Designing a minibinder against a Bacteroidota N-acetyltransferase

The target was an N-acetyltransferase from Bacteroidota, with this sequence: MKKINTNRLIIREADISDAAFIFRLLNNPTWIEHIGDRNIKTLEDAEKYIQNALISSYKNNGHGMYLIIEKETQKPMGLCGFLKREDLEFVDIGFAILPEFAGKGYTYEAAKEIIERSEFKSFYGITSEENIASQKLLTKLGLKLVKKFQFGNYEDESLLYLYEPNKTPKSN

The starting binder had this sequence: MRVREELSVEVTYDPRYEEYRVAVTAYYESEDGEPEEELLFVRIYPAAEFRRLIRNGSREELLRLGRRLARRHRRRRYRFWN

Structure prediction before any mutation:
């Protein structure tokens, strides 16, 4: 993917040089609580995660989770992008941001731009009942809650949101 | 064979990001009776959040935090995003 500029953000593919940031993001308590522990104990673990989960997705799928960077300071703040799941009909949009950048509209700005540039007409968003911020963001992006379901091995049910293009109206 | 687990909690402040790094290490005896050491996990807290979580910073308070985090670590399942 080409590097993307928004009003406040740079959006780009991750590379191995981002390991220190990935280490901080994936060990943040909000990530652990809502996304899960990826067992990132060292910078080497973070590098392997970048290679196996991020770079591999760019190569194999043509999309993935992209770094969100504050343009003014060049500081990375989070990840946003589309995830391919073998079990699901559509890709799903994912996002995570460091707490110091939360509540400032950055994730919406990144997700909106990624959605607008994507080829996907329909896609999911998956989150928990406890993650009110994520639910609000998905709704603001235009997704609608469609059901609760068991996702993966997670003990509690997850919320499935869906984005659909507008249907052609009957003749009026 | 008796397995005995004791926890150690190391807290380090990073002023570049105003964050606390919390590392929880287990010390236990293996099946062969040898002492073992395992870094269980790391957590990275914004400083303001950590100071609300830990009021006094005493050794006892940090150990209580470490035990709570270790219990949650052992029973957590994960989802992929959001």

All structures and binding outcomes here are computational predictions, and none has been measured.

Round one made the binder replacements Ile44Phe and Pro46Leu, and predicted affinity was lower. Phe44 kept the backbone hydrogen bond to target Asn27 and also reached Phe23 and Arg24, while Leu46 extended from target Pro99 to Glu100. The added contacts do not explain the loss, and the starting design remained the baseline.

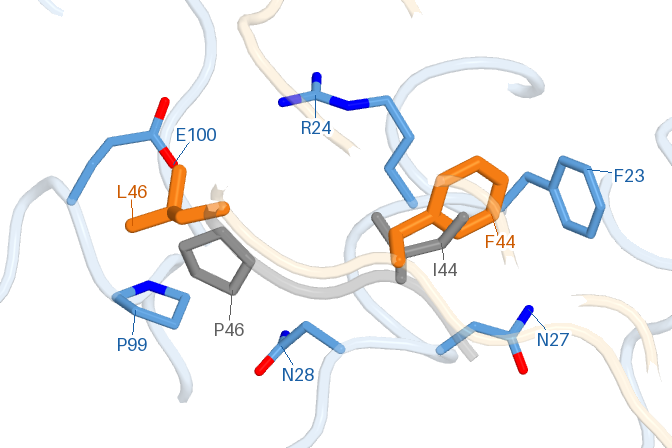
Ile44Phe and Pro46Leu near target Phe23, Arg24, Asn27, Pro99 and Glu100, with old side chains gray, new ones orange and target residues blue. Each close-up shows one of several predicted models, with close polar atoms joined by dashes; the text goes by what most predictions agree on, which may be fewer bonds.

Round two tried Phe41Leu with Arg43Gln, which lowered predicted affinity. Binder position 41 only grazed the target either way. Arg43, on the binder's third strand, had lain against target Ile32 and formed a salt bridge with Asp37. The shorter, neutral glutamine gave up both for target Pro29, a plausible source of the loss.

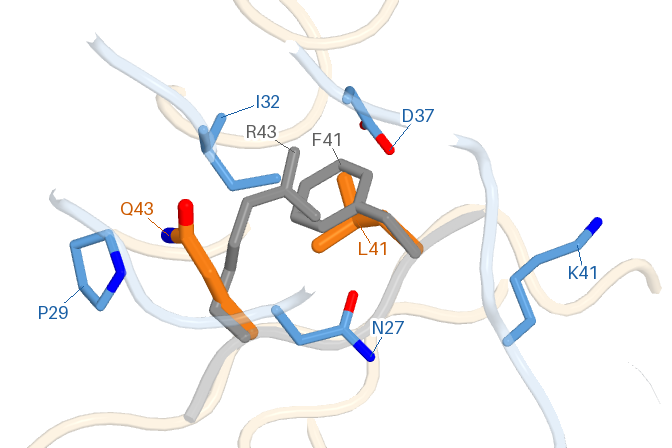
Arg43Gln and Phe41Leu with target Pro29, Ile32, Asp37 and Lys41.

With Tyr45Phe and Tyr78Trp, in round three, predicted affinity was much lower. Phe45 still rested on target Pro29, but the bulkier Trp78, in the binder's terminal loop, left target Gly36 and Arg38 for Asn153. Either that shift or the missing hydroxyl at 45 could have mattered.

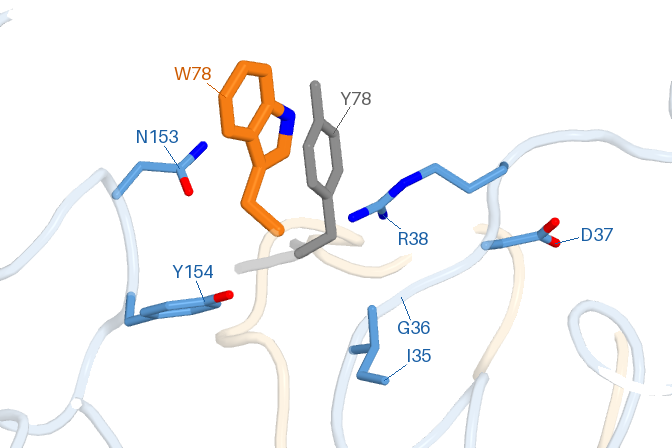
Tyr78Trp among target Gly36, Arg38, Asn153 and Tyr154.

Round four paired Phe41Asp with Arg79Lys, and predicted affinity fell sharply. Arg79 had touched target Ile35, Ser128, Phe151 and Tyr154, with hydrogen bonds to Ser158 and the Ile35 backbone. Phe41 had lain near target Asp37, which might repel an aspartate. The variant could not be placed reliably, so its contacts offer no explanation.

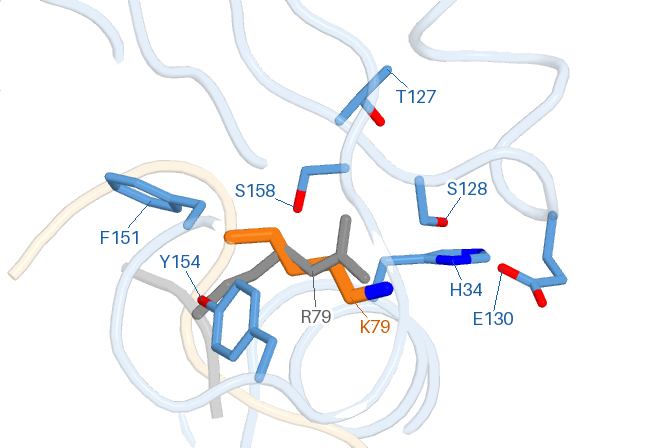
Arg79Lys with target Ser128, Phe151, Tyr154 and Ser158.

Round five brought Tyr20Phe and Phe80Glu, and predicted affinity was higher. Binder position 20 had no lasting contact before or after. Glu80 kept the phenylalanine's contacts with target Arg85 and Phe151, adding a salt bridge to Arg85 and backbone hydrogen bonds to Arg38 and Tyr154. An acid beside an arginine is the likelier explanation, although it was not tested alone. Both replacements entered the baseline.

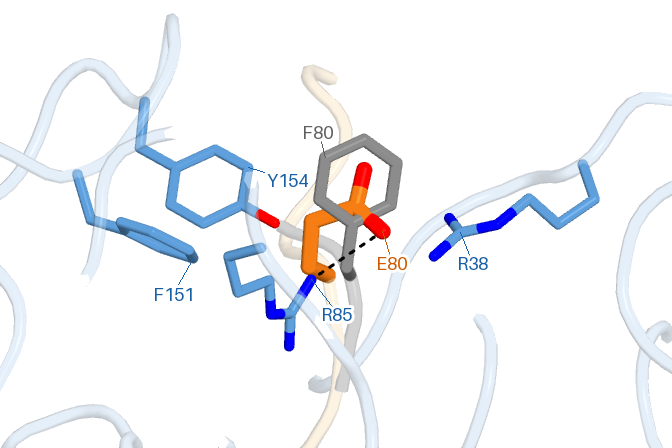
Phe80Glu with target Arg38, Arg85, Phe151 and Tyr154.

In round six, His73Lys and Arg79Asn left predicted affinity about the same. On the binder's second helix, Lys73 turned a hydrogen bond with target Asp37 into a salt bridge and also bonded to Asn39. Asn79 lost all the arginine's steady contacts. Gain and loss may have cancelled, or Arg79 mattered less than its contacts suggested. The baseline stayed.

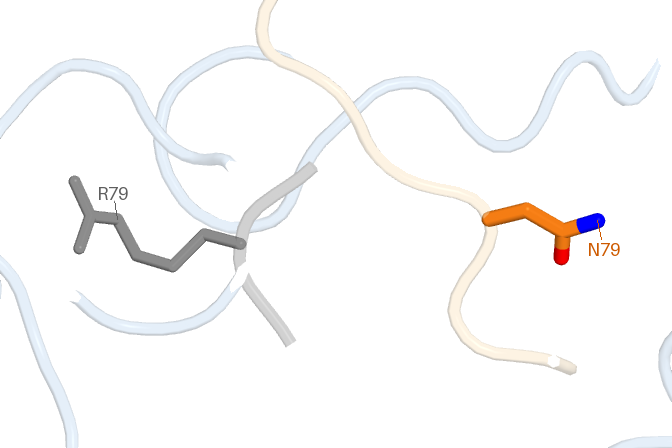
Arg79Asn, with the old binder laid onto the new pose and no target residue near enough to draw.

Round seven combined Tyr17Phe and Leu40Ala, giving much lower predicted affinity. Binder loop residue 17 still leaned on target Arg24, and position 40 had only brushed target Asn39 and Lys41. These contacts leave the drop unexplained, though shrinking a strand leucine could disturb the binder's own fold.

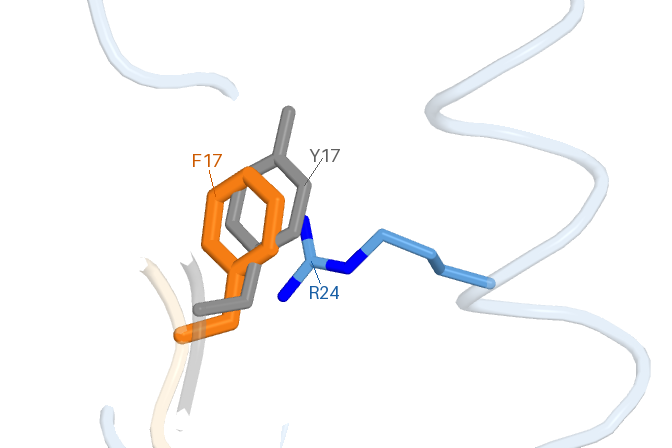
Tyr17Phe beside target Arg24.

Round eight tested His73Leu and Tyr78Phe, with essentially no change in predicted affinity. Leu73 touched target Asp37 without the histidine's hydrogen bond. In this baseline Tyr78 had bonded to the Asp37 backbone, whereas Phe78 only skimmed that target loop. Neither bond seemed essential, and the pair was not kept.

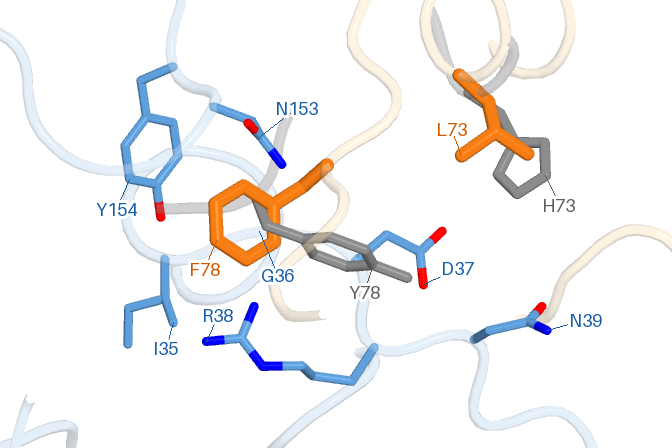
Tyr78Phe and His73Leu near target Gly36, Asp37, Arg38 and Asn39.

After Tyr17Lys and Leu40Met in round nine, predicted affinity was lower. Met40 stayed at the fringe, as the leucine had. Lys17 still met target Arg24 but set one positive charge beside another, which may have contributed.

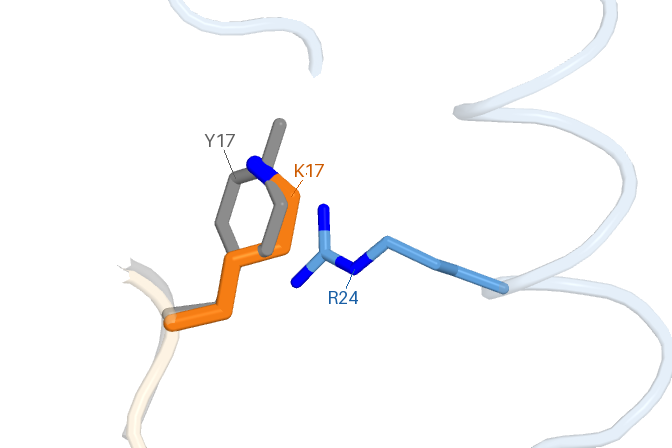
Tyr17Lys beside target Arg24.

Round ten joined Leu40Ala to Arg43Phe, and predicted affinity came out far lower. Phe43 kept contact with target Ile32 but could not pair with Asp37, and binder Val42 slipped off target Phe23. Because Leu40Ala had already appeared in a large drop, the lost salt bridge cannot take all the blame.

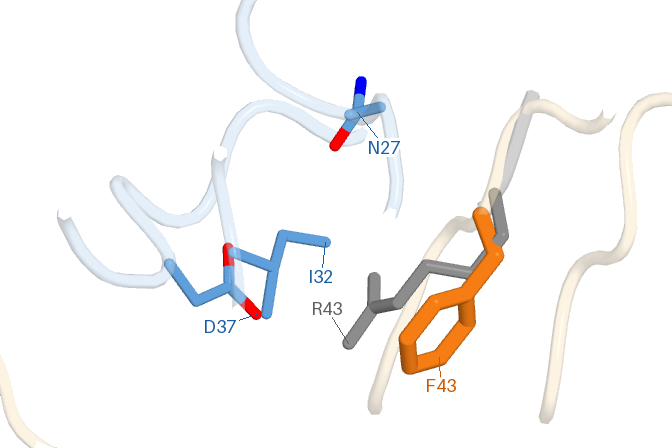
Arg43Phe with target Asn27, Ile32 and Asp37.

Val42Ser and Tyr45Val, in round eleven, lowered predicted affinity greatly. Val42 had covered target Phe23, and Tyr45 had covered Pro29. Smaller side chains, one of them polar, would plausibly fit those nonpolar surfaces less well, but the modelled placement was too uncertain to tell.

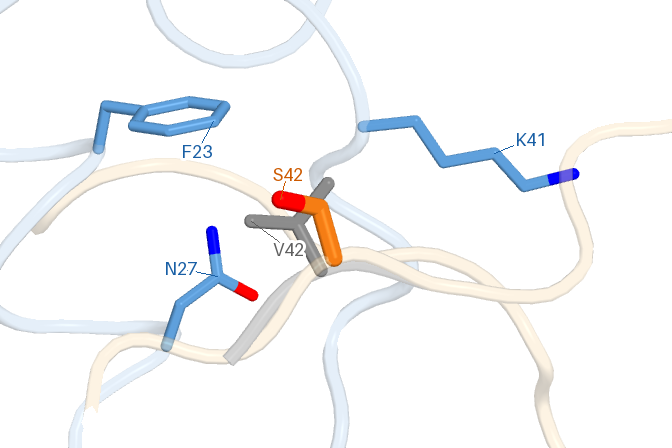
Val42Ser, with the variant laid onto the earlier design's pose, near target Phe23, Asn27 and Lys41.

Round twelve introduced Tyr17Val and Tyr78Leu, and predicted affinity was lower. Val17 still touched target Arg24, but Leu78 lost steady contact with target Gly36, Asp37 and Arg38, and binder Trp81 drew away from target Phe95. Position 78 may prefer a ring of tyrosine's size, since phenylalanine had been tolerated, although the change at 17 could equally be responsible.

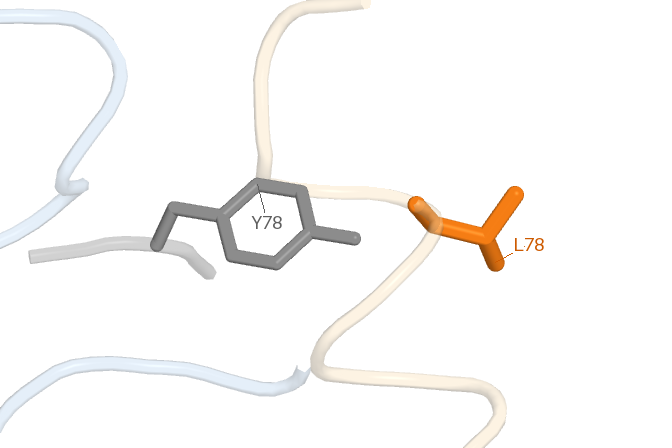
Tyr78Leu, with the old binder laid onto the new pose and no target residue close enough to show.

For Tyr17Phe with Arg43Leu, in round thirteen, predicted affinity was far lower. Phe17 stayed against target Arg24, and Leu43 against Ile32, but the bridge to Asp37 was gone. Both designs carrying Phe17 had now fallen steeply, so the two effects could not be separated.

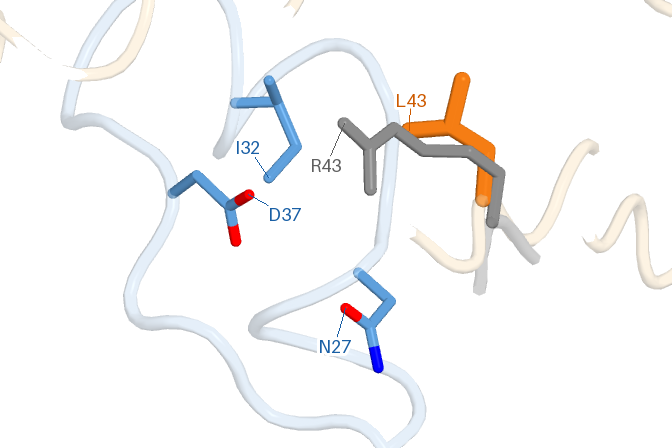
Arg43Leu with target Asn27, Ile32 and Asp37.

Round fourteen made Glu19Asp and Glu38Leu, and predicted affinity went down. Asp19, on the binder's second strand, kept the salt bridge to target Arg24 and no longer sat close to the like-charged Glu100. Position 38 still only grazed target Lys41. Those contacts give no clear reason, though farther away binder Arg76 and Arg79 lost contacts with target Ile32 and Ile35, respectively.

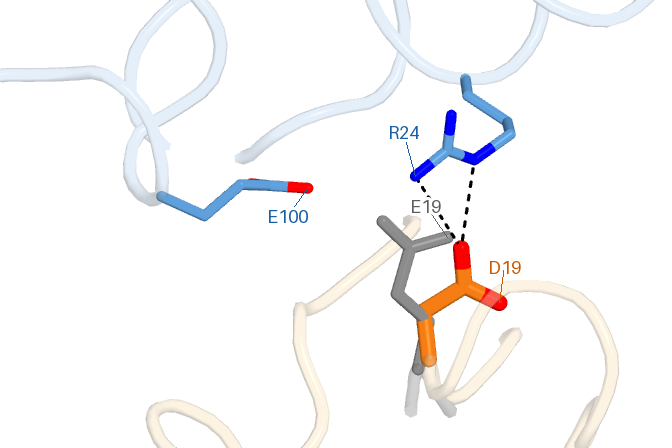
Glu19Asp with target Arg24 and Glu100.

Round fifteen tried Arg16Glu and Pro46Trp, which gave higher predicted affinity. Binder position 16 made no steady contact in either form. Trp46 spread across target Pro99 and Glu100, while binder Glu49 reached Pro99 and Ile44 gained a backbone hydrogen bond to target Asn28. Leucine at 46 had also reached Glu100 without a gain, so any benefit may lie in the broad ring, or in the charge reversal at 16. Both replacements joined the baseline.

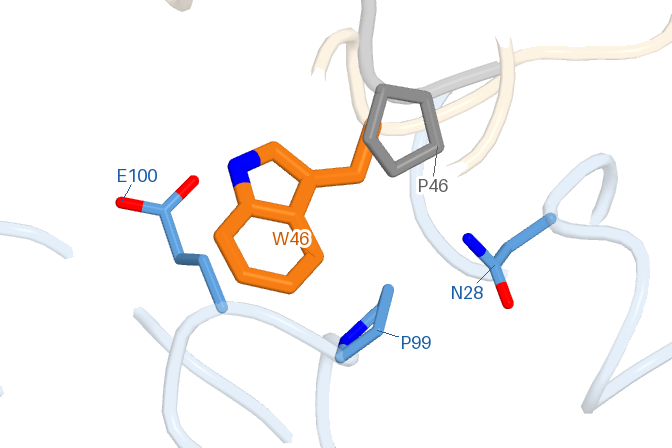
Pro46Trp with target Asn28, Pro99 and Glu100.

In round sixteen, Arg43Tyr and Ala70Val left predicted affinity roughly unchanged. Binder position 70 stayed off the interface. Tyr43 lay against target Ile32 and hydrogen-bonded to Asp37 in place of the salt bridge. Glutamine, phenylalanine and leucine had all lacked a bond to Asp37, suggesting that this bond matters more than the charge. The baseline was retained.

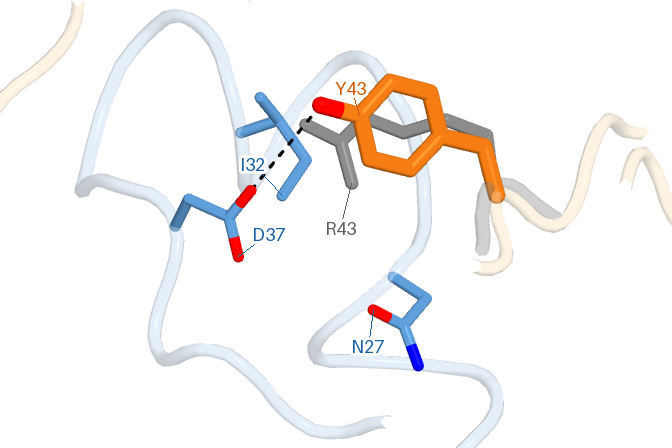
Arg43Tyr with target Asn27, Ile32 and Asp37.

The best design was therefore the one from round fifteen, carrying Arg16Glu, Tyr20Phe, Pro46Trp and Phe80Glu. Its modelled interface was confident, and its predicted affinity was much higher than at the start.

Its sequence was: MRVREELSVEVTYDPEYEEFRVAVTAYYESEDGEPEEELLFVRIYWAAEFRRLIRNGSREELLRLGRRLARRHRRRRYREWN

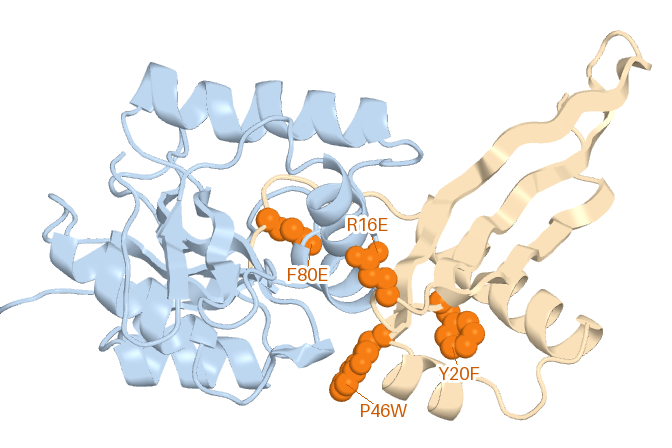
The whole final complex, with the target pale blue, the binder pale orange and side chains that differ from the start as orange spheres.

So what did the predictions favor for this target? Along the binder's third strand, they favored nonpolar Val42 against target Phe23, Ile44 bonded through its backbone to Asn27, Tyr45 over Pro29, and a broad ring at 46 over Pro99 and Glu100. Position 43 appeared to need a long side chain able to both touch target Ile32 and donate a hydrogen bond to Asp37, as arginine and tyrosine did. Binder Tyr17 and Glu19 served target Arg24.

In the binder's terminal loop, the predictions favored tyrosine or phenylalanine at 78 and glutamate at 80, although the final model kept only Glu80's backbone bond to target Arg38. Binder Trp81 sat among target Trp31, Ile35, Met65, Leu79, Leu83 and Phe95, and Asn82 bonded to the backbone of target Ile93 and Phe95. Both looked central, but neither was varied. Binder position 73 tolerated quite different side chains.

Because replacements always came in pairs, the cautions are inferences too. The predictions argued against replacing binder Tyr17, putting alanine at 40, shrinking 42 and 45 together, combining Asp41 with Lys79, or leaving position 43 without a bond to target Asp37.